The starting design is a nanobody (VHH) of 116 residues, set against a reverse transcriptase from Dendrobium. It lies across a patch of short strands and adjoining loops, using all three CDRs and part of its framework. The target sequence may represent a single domain of the enzyme.

Target sequence: MKPRHILVGDLVLRSIEAAGKGPQQNKLSPLWEGPYLVAAMVKPGTFKLKDAEGKMLPRTWNIENLRKYYQ

Starting nanobody: EVQLVESGGGQVETGGSLRLSCQASGSTSGILSMAWFRQRPGKEREFVATIYIRVGLTTYGSSVKGRFTISRDNAKSTVYLQMNSLKPEDTAVYYCYANGLIGESWGQGTQVTVSS

Computed backbone of the complex, before any changes:
């Protein structure tokens, strides 16, 4: 197994750009936000996420736009 | 299926402290996070705190950060909410919440009343 594999139950950060926040923010804007809980794998590399309040985010998220949150 | 039972609610004076407990039972091995929510009189249920079981990370609602602490007892599938510096606006029914591989579960709630 590759050490960067994302699994259900992992915590992840998501790309600000992919979340629709865009680079129009000032240069101090964070590139990544989170954490989010990986709630399901829809297909390889594509996940459903939940926020800290347990709410499912409205769309699925591709692994390209996610980074595993390491403690 | 997961059952959640809250305890530790009661009445306390402003500035006091209470510790709530939430004991999970049933299929607890699949729990990924546990949280506290509260519902103040006439208000919608609002987020209080979450703990992510596997990594131990905690997050808090802005109105309670610095005053409340969520923690867990690994051996007992129990989560706590230590509530310090209590204010009348903390008066609410407090609900335990668990999210996991088998879905989500809610407790029935415990009343906390903070008197002036």
């Amino acid at each position: 197994m590759k050490p960067r594999h994302i699994l259900v139950g992992d915590l992840v950060l998501r790309s600000i750009e992919a979340a629709g926040k865009g680079p129009q923010q000032n240069k101090l804007s964070p590139l990544w936000e989170g954490p989010y809980l990986v709630a399901a794998m829809v297909k390889p590399g594509t996940f459903k996420l939940k926020d800290a309040e347990g709410k499912m985010l409205p769309r699925t998220w591709n692994i390209e736009n996610l980074r595993k949150y390491y403690q | 299926e997961v059952q959640l039972v809250e305890s530790g609610g009661g009445q306390v004076e402003t500035g006091g402290s209470l510790r709530l407990s939430c004991q999970a039972s049933g299929s607890t091995s699949g729990i990924l996070s546990m949280a506290w929510f509260r519902q103040r009189p006439g208000k919608e249920r609002e987020f209080v705190a979450t703990i992510y079981i596997r990594v131990g990370l905690t997050t808090y609602g802005s109105s309670v950060k610095g005053r409340f602490t969520i923690s867990r007892d690994n051996a007992k599938s129990t989560v706590y909410l230590q509530m310090n510096s209590l204010k009348p606006e903390d008066t609410a029914v407090y609900y335990c919440y668990a999210n996991g591989l088998i879905g989500e579960s809610w407790g029935q709630g415990t009343q906390v009343t903070v008197s002036s």

Residues are numbered sequentially along each chain, so the nanobody's positions do not follow a standard antibody scheme. All structures here come from modelling, and every effect on binding is a prediction made by evaluating those modelled interfaces, with nothing measured.

In the starting model, L32 of CDR1 rests against the target's G9 and L37. In CDR2, T50 forms a hydrogen bond with the backbone of target A52, while Y52 lies on target L11, V55 on L11 and Q71, and L57 on P35 and Y69. In CDR3, N99 touches and hydrogen-bonds to target K50, and L101 meets target V8. The framework residues F37 and F47 both lean on target E53. Each step below makes one change to the nanobody and is compared with the baseline, meaning the best design up to that point.

The first step, L101W in CDR3, is expected to reduce affinity. The leucine sits against V8 in a target loop, whereas the tryptophan variant cannot be placed on the target with confidence. A large, rigid indole may be hard to accommodate beside this small aliphatic side chain. L101 is retained.

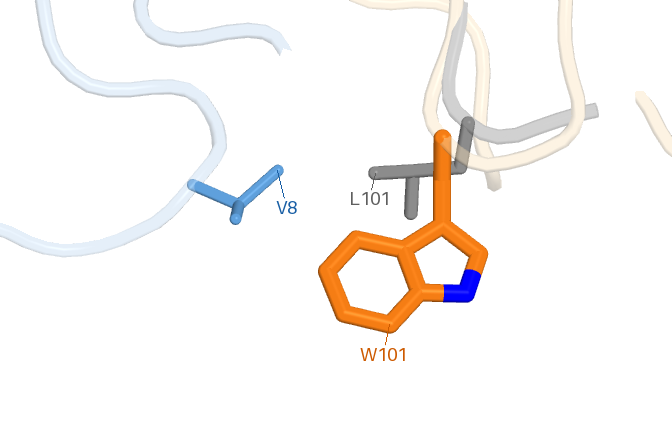
L101W is shown near target V8, with the old side chain in gray, the new one in orange and the target in blue. Only one of the repeated predictions is pictured each time, with dashes for its possible hydrogen bonds; some don't hold up in repeat predictions, and the text doesn't count them.

With T50S in CDR2, computed binding goes down. The threonine hydrogen-bonds to the backbone of target A52, and although serine also has a hydroxyl, the variant yields no reliable pose. The lost methyl group may help to orient that hydroxyl or to fill the space beside it, so an apparently conservative change can still matter. The baseline keeps T50.

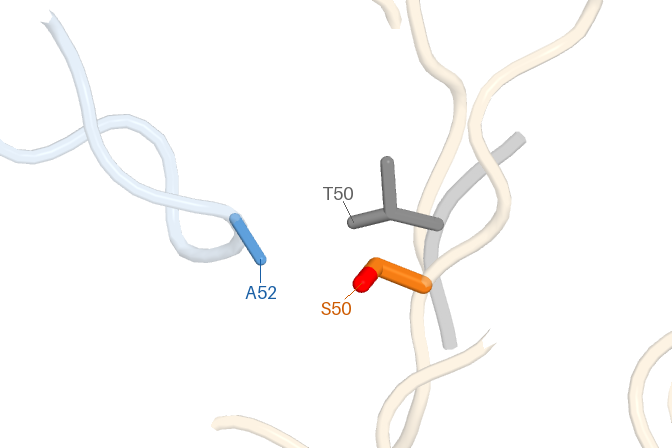
Close-up of T50S with target A52.

Y52K, also in CDR2, is disfavored by the calculation. The tyrosine lies against L11 on a target strand, and with lysine in its place the binding geometry becomes uncertain. A flexible chain ending in a charge is probably a poor substitute for a broad ring on this nonpolar surface. The tyrosine stays.

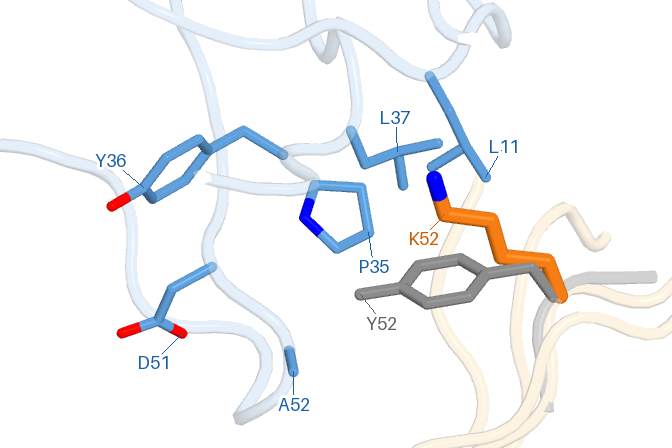
The Y52K variant is laid onto the earlier design's pose, with target L11, P35, Y36, L37, D51 and A52.

N99Y in CDR3 is expected to enhance affinity. The asparagine engages only target K50, through contact and a hydrogen bond. Tyrosine gives up that bond but spreads over L37, A39 and K50, and forms a hydrogen bond with the backbone of A39. Nearby, the nanobody's Y97 takes over as the hydrogen-bonding partner of K50, while its L57 loses contact with target P35 and Y69. The gain plausibly comes from covering more of the nonpolar strand surface while the lysine's polar tip remains satisfied. N99Y enters the baseline.

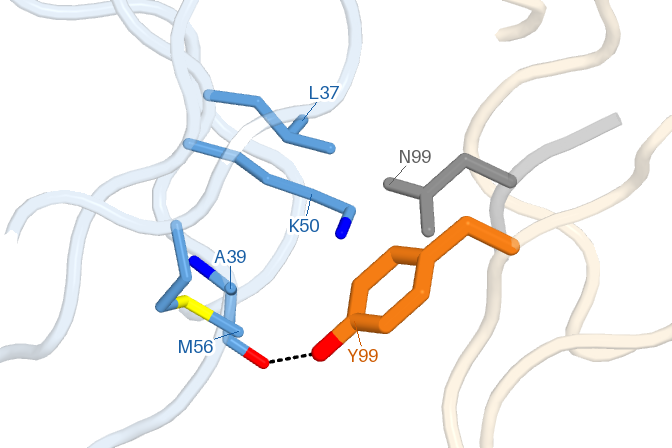
N99Y is drawn with target L37, A39, K50 and M56.

Y52G makes computed binding go down sharply. In the current baseline, the ring of Y52 contacts both L11 and L37 of the target, and without it no dependable arrangement of the complex emerges. Glycine offers no side chain to cover these leucines and may also loosen CDR2. Together with the lysine result, this suggests that the position needs nonpolar bulk, and Y52 is kept.

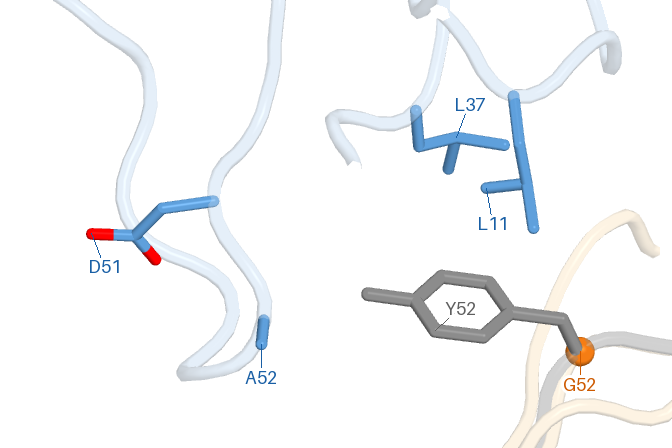
Y52G, overlaid on the pose of the earlier design, appears with target L11, L37, D51 and A52.

Y99V leaves predicted affinity about the same. Valine still touches target L37 and K50, but loses both the contact and the backbone hydrogen bond with A39, and the bond from the nanobody's Y97 to K50 also disappears. New contacts form elsewhere, with the nanobody's F37 meeting target E53, Y52 meeting A52, and Y97 meeting G54. These may offset the losses. Either way, an aromatic ring is evidently not required at position 99. With no clear gain, the baseline keeps the tyrosine.

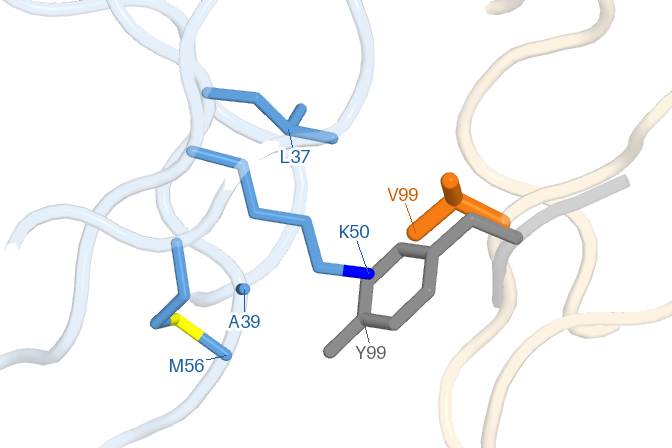
Close-up of Y99V among target L37, A39, K50 and M56.

The S33F variant, changed in CDR1, is expected to be a much weaker binder. The serine only grazes target L37, and the phenylalanine variant has no well-defined pose. Although a ring next to a leucine looks chemically attractive, the nanobody's L32, Y52 and Y99 already gather around L37, and there may be no room for another large group. S33 remains.

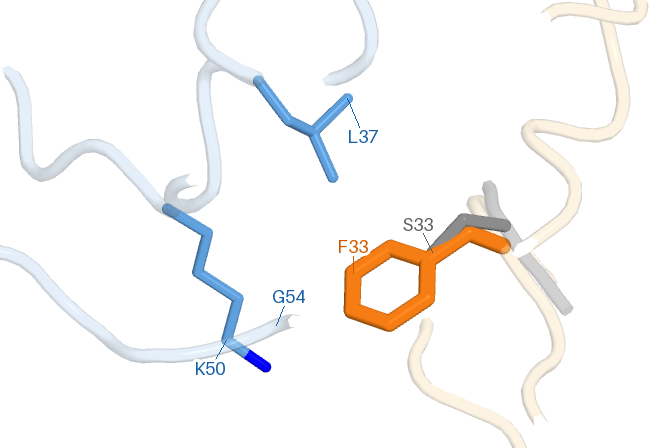
S33F is shown beside target L37, K50 and G54.

The calculation disfavors Y99H. The tyrosine's contacts with target L37, A39 and K50, including its backbone hydrogen bond, give way to a complex that cannot be modelled with confidence. Smaller size alone is an unlikely cause, since valine is tolerated. The more polar imidazole ring may be less suited to lying against L37 and the hydrocarbon stem of K50. The change is not kept.

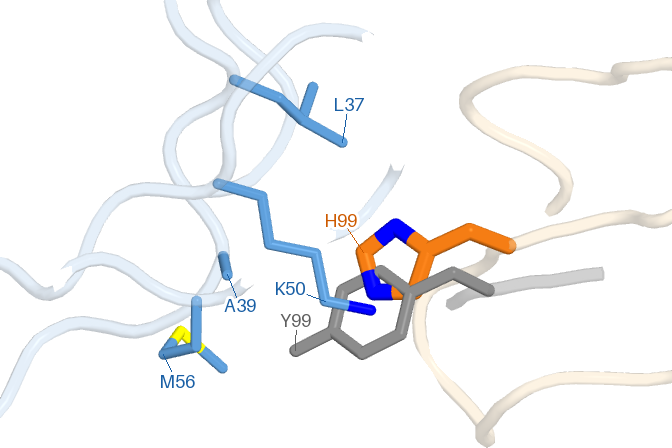
Y99H is shown with target L37, A39, K50 and M56.

Reversing a charge in CDR2 with R54E is expected to reduce affinity. In this baseline, the arginine rests on target G9 and forms a salt bridge with D10, whereas the glutamate variant settles into no trustworthy position. The change removes the ion pair and brings a negative charge toward the aspartate, which makes repulsion a reasonable explanation. R54 is retained.

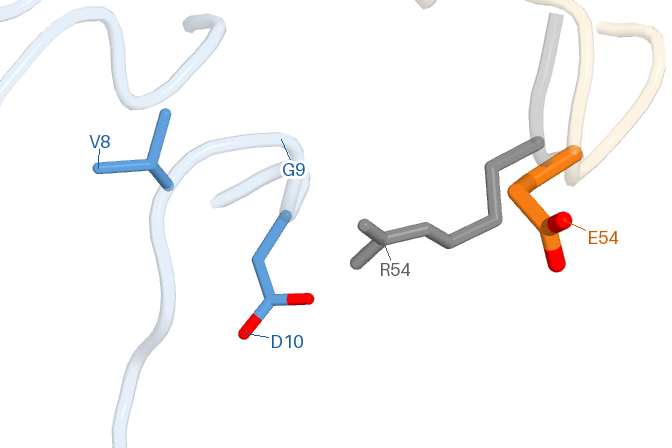
Close-up of R54E with target V8, G9 and D10.

T50W is strongly disfavored by the calculation. The threonine's hydroxyl, which bonds to the backbone of target A52, is removed, and the model no longer finds a convincing fit. Tryptophan is probably too large for a site that comes so close to the target's main chain. Since serine also fares worse than threonine, the position appears sensitive to shape as well as to hydrogen bonding. T50 stays in place.

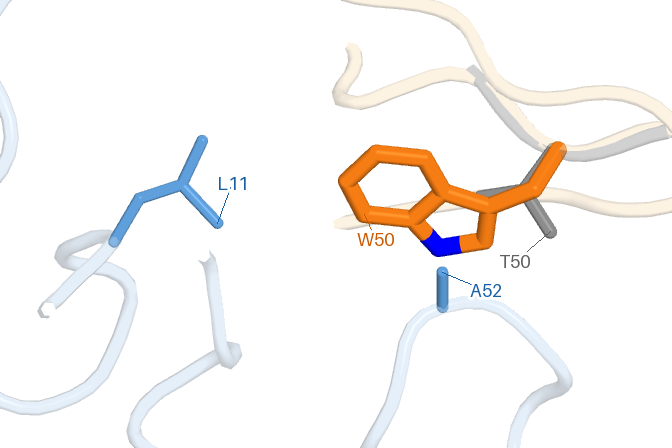
The T50W variant is superimposed on the earlier design's pose, with target L11 and A52.

With G100S in CDR3, computed binding goes up. Neither the glycine nor the serine makes a persistent contact with the target, so the contacts do not explain the result. Serine allows fewer backbone conformations than glycine and might steady the loop next to Y99, but this is conjecture. The baseline now carries N99Y and G100S.

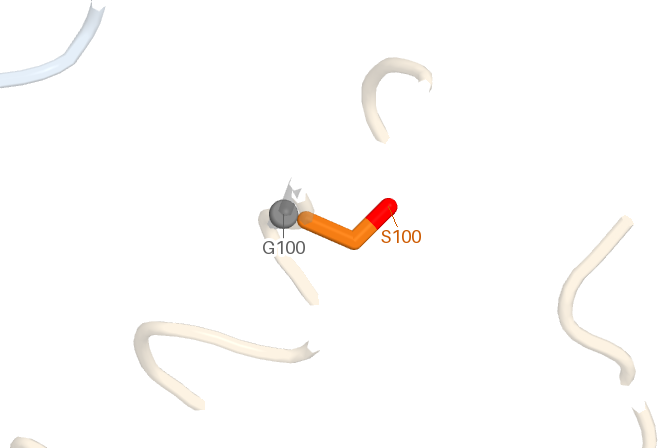
G100S is shown alone, as no target residue is close enough to be drawn.

Y99E is expected to reduce affinity greatly. The tyrosine covers target L37, A39 and K50 and bonds to the A39 backbone, while the glutamate variant gives no credible pose. An acid might seem a natural partner for K50, but it would also put a carboxylate against the nonpolar L37 and A39. The cost of stripping water from that charge may outweigh any attraction to the lysine. The baseline is unchanged.

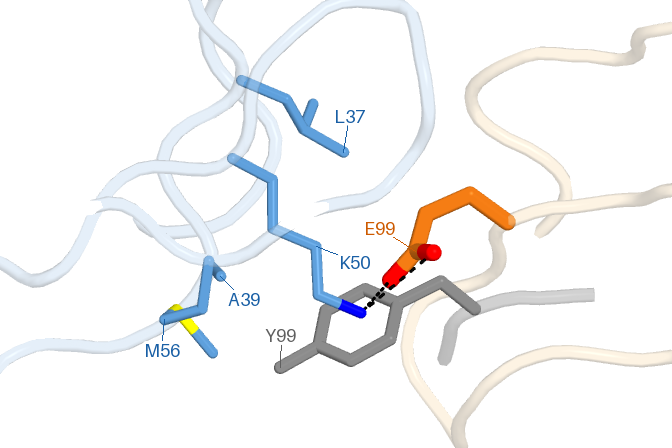
Y99E is drawn with target L37, A39, K50 and M56.

G56Q in CDR2 gives what is expected to be a weaker binder. The glycine has no lasting contact with the target, and the glutamine merely brushes target Q71. Meanwhile, the nanobody's Y52 loses its contact with target L37, its L57 separates from L11, and its Y97 no longer bonds to K50. Glycine may permit a turn in CDR2 that seats the neighboring side chains, an arrangement worth more than a glancing new contact. G56 is kept.

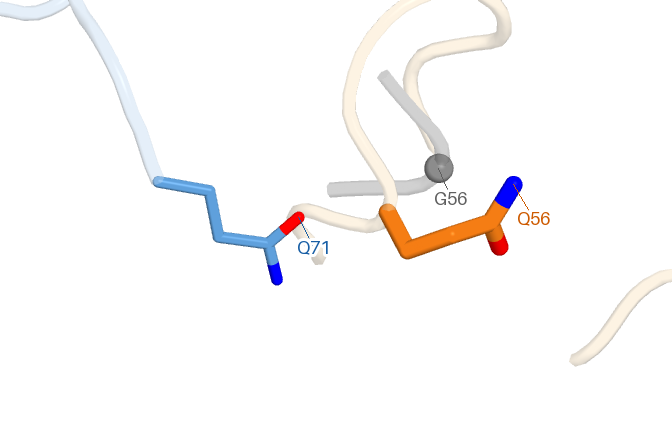
Close-up of G56Q with target Q71.

For L101I, the calculation shows no clear preference. Leucine lies against target V8, and isoleucine, which branches closer to the backbone, only just reaches it. Close contact with V8 therefore seems to contribute little, which suggests that the earlier tryptophan result reflects added bulk more than a lost interaction. The baseline keeps the leucine.

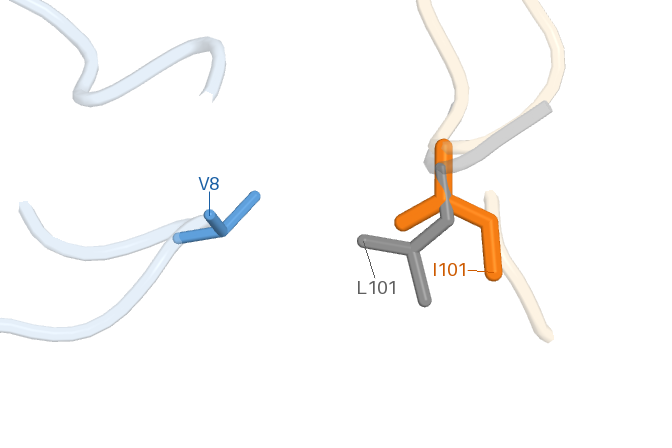
L101I is shown next to target V8.

V55Q in CDR2 is expected to enhance affinity substantially. The valine touches target L11 and Q71. Glutamine gives up Q71, keeps the contact with L11 and adds a hydrogen bond to the backbone of G9. It seems to suit this spot because its methylene groups can lie along the leucine while its amide reaches a main-chain partner, which valine's side chain cannot hydrogen-bond to. V55Q joins N99Y and G100S in the baseline.

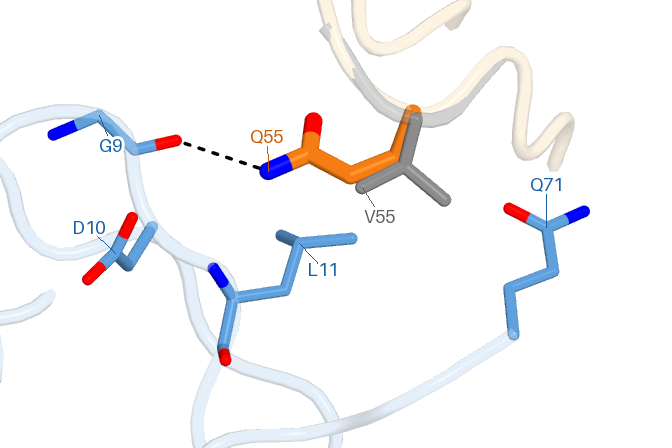
V55Q is drawn with target G9, D10, L11 and Q71.

Computed binding holds about level with R54K. In the updated baseline, the arginine rests on target G9 and hydrogen-bonds to the backbone of V8. Lysine exchanges these interactions for a salt bridge with D10. Set beside the glutamate result, this suggests that a positive side chain suits the region and can engage it in more than one way. The arginine stays.

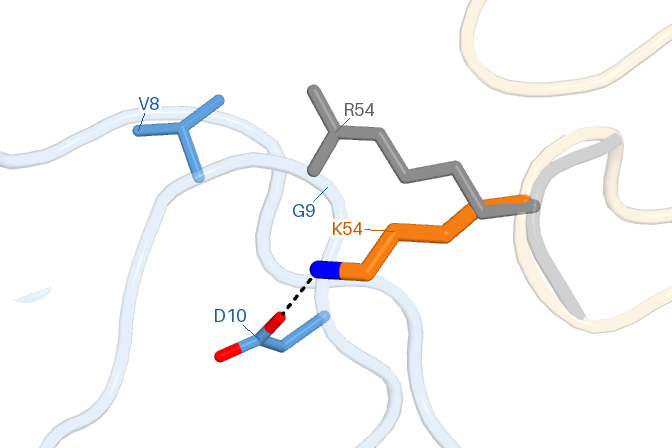
Close-up of R54K with target V8, G9 and D10.

T59L in CDR2 is expected to make little difference to affinity. Both threonine and leucine contact target A52, but in the variant the nanobody's T50 loses its hydrogen bond to the A52 backbone. Any benefit from the larger nonpolar side chain may be cancelled by that loss, or the bond itself may be worth only a little. T59 is retained.

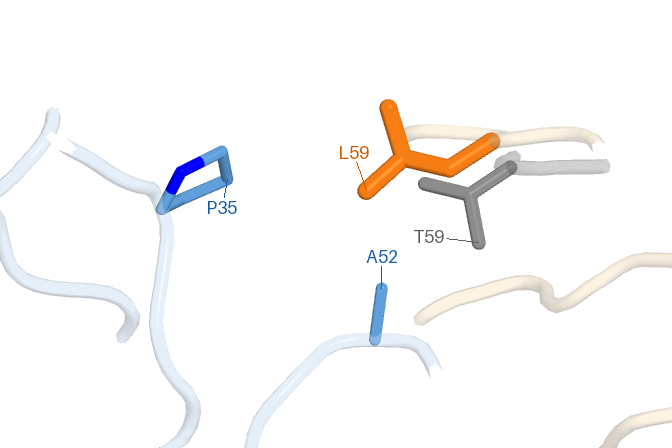
T59L is shown with target P35 and A52.

The Y99T variant is expected to bind about as well as the baseline. Threonine loses the tyrosine's contact and backbone hydrogen bond with target A39, but still touches L37 and K50 and bonds directly to K50. In addition, the nanobody's E104 forms a salt bridge with K50, and its L101 gains contact with target V8. As with valine, a compact branched residue appears able to preserve the contact with L37 while other interactions adjust. The baseline keeps Y99.

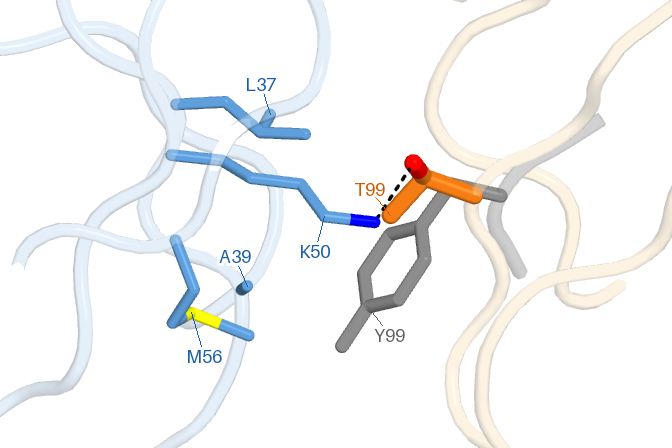
Y99T is drawn among target L37, A39, K50 and M56.

The best design overall carries V55Q, N99Y and G100S. It is expected to be a much stronger binder than the starting nanobody, although its modelled interface is only moderately confident.

Final nanobody: EVQLVESGGGQVETGGSLRLSCQASGSTSGILSMAWFRQRPGKEREFVATIYIRQGLTTYGSSVKGRFTISRDNAKSTVYLQMNSLKPEDTAVYYCYAYSLIGESWGQGTQVTVSS

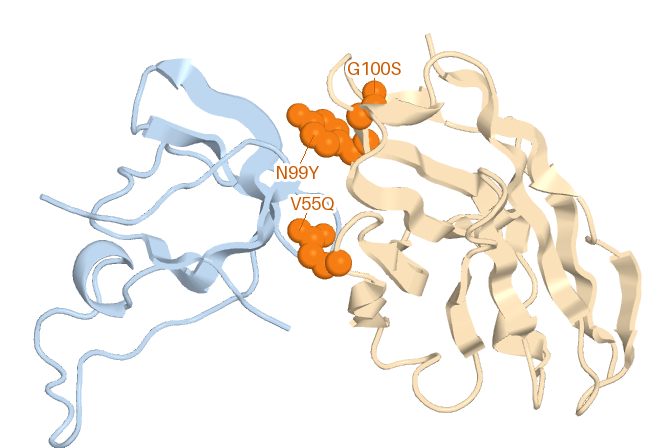
The whole final complex is shown with the target in pale blue, the nanobody in pale orange and the side chains that differ from the start as orange spheres.

For this target, the predictions favor a binder that covers the nonpolar strand surface around L11 and L37 and makes hydrogen bonds at its edges. In the final model, the nanobody's L32, Y52, L57 and Y99 provide much of that cover, with F47 and T59 resting on the target loop around A52. Position 52 does best with its aromatic ring. Position 99 favors an uncharged side chain that contacts target L37 and K50, with tyrosine, valine and threonine performing similarly. Around this core, the calculations prefer glutamine at 55, which reaches the backbone of target G9, threonine at 50 beside the backbone of A52, and arginine or lysine at 54 near V8 and D10. Y97 supplies a polar partner for target K50. Glycine at 56 and serine at 100 are also favored, possibly for their effects on loop shape.

The predictions argue against large aromatic residues at nanobody positions 33, 50 and 101, acidic residues at 54 and 99, and histidine at 99. They also disfavor trimming T50 to serine, replacing Y52 with lysine or glycine, and putting glutamine in place of G56.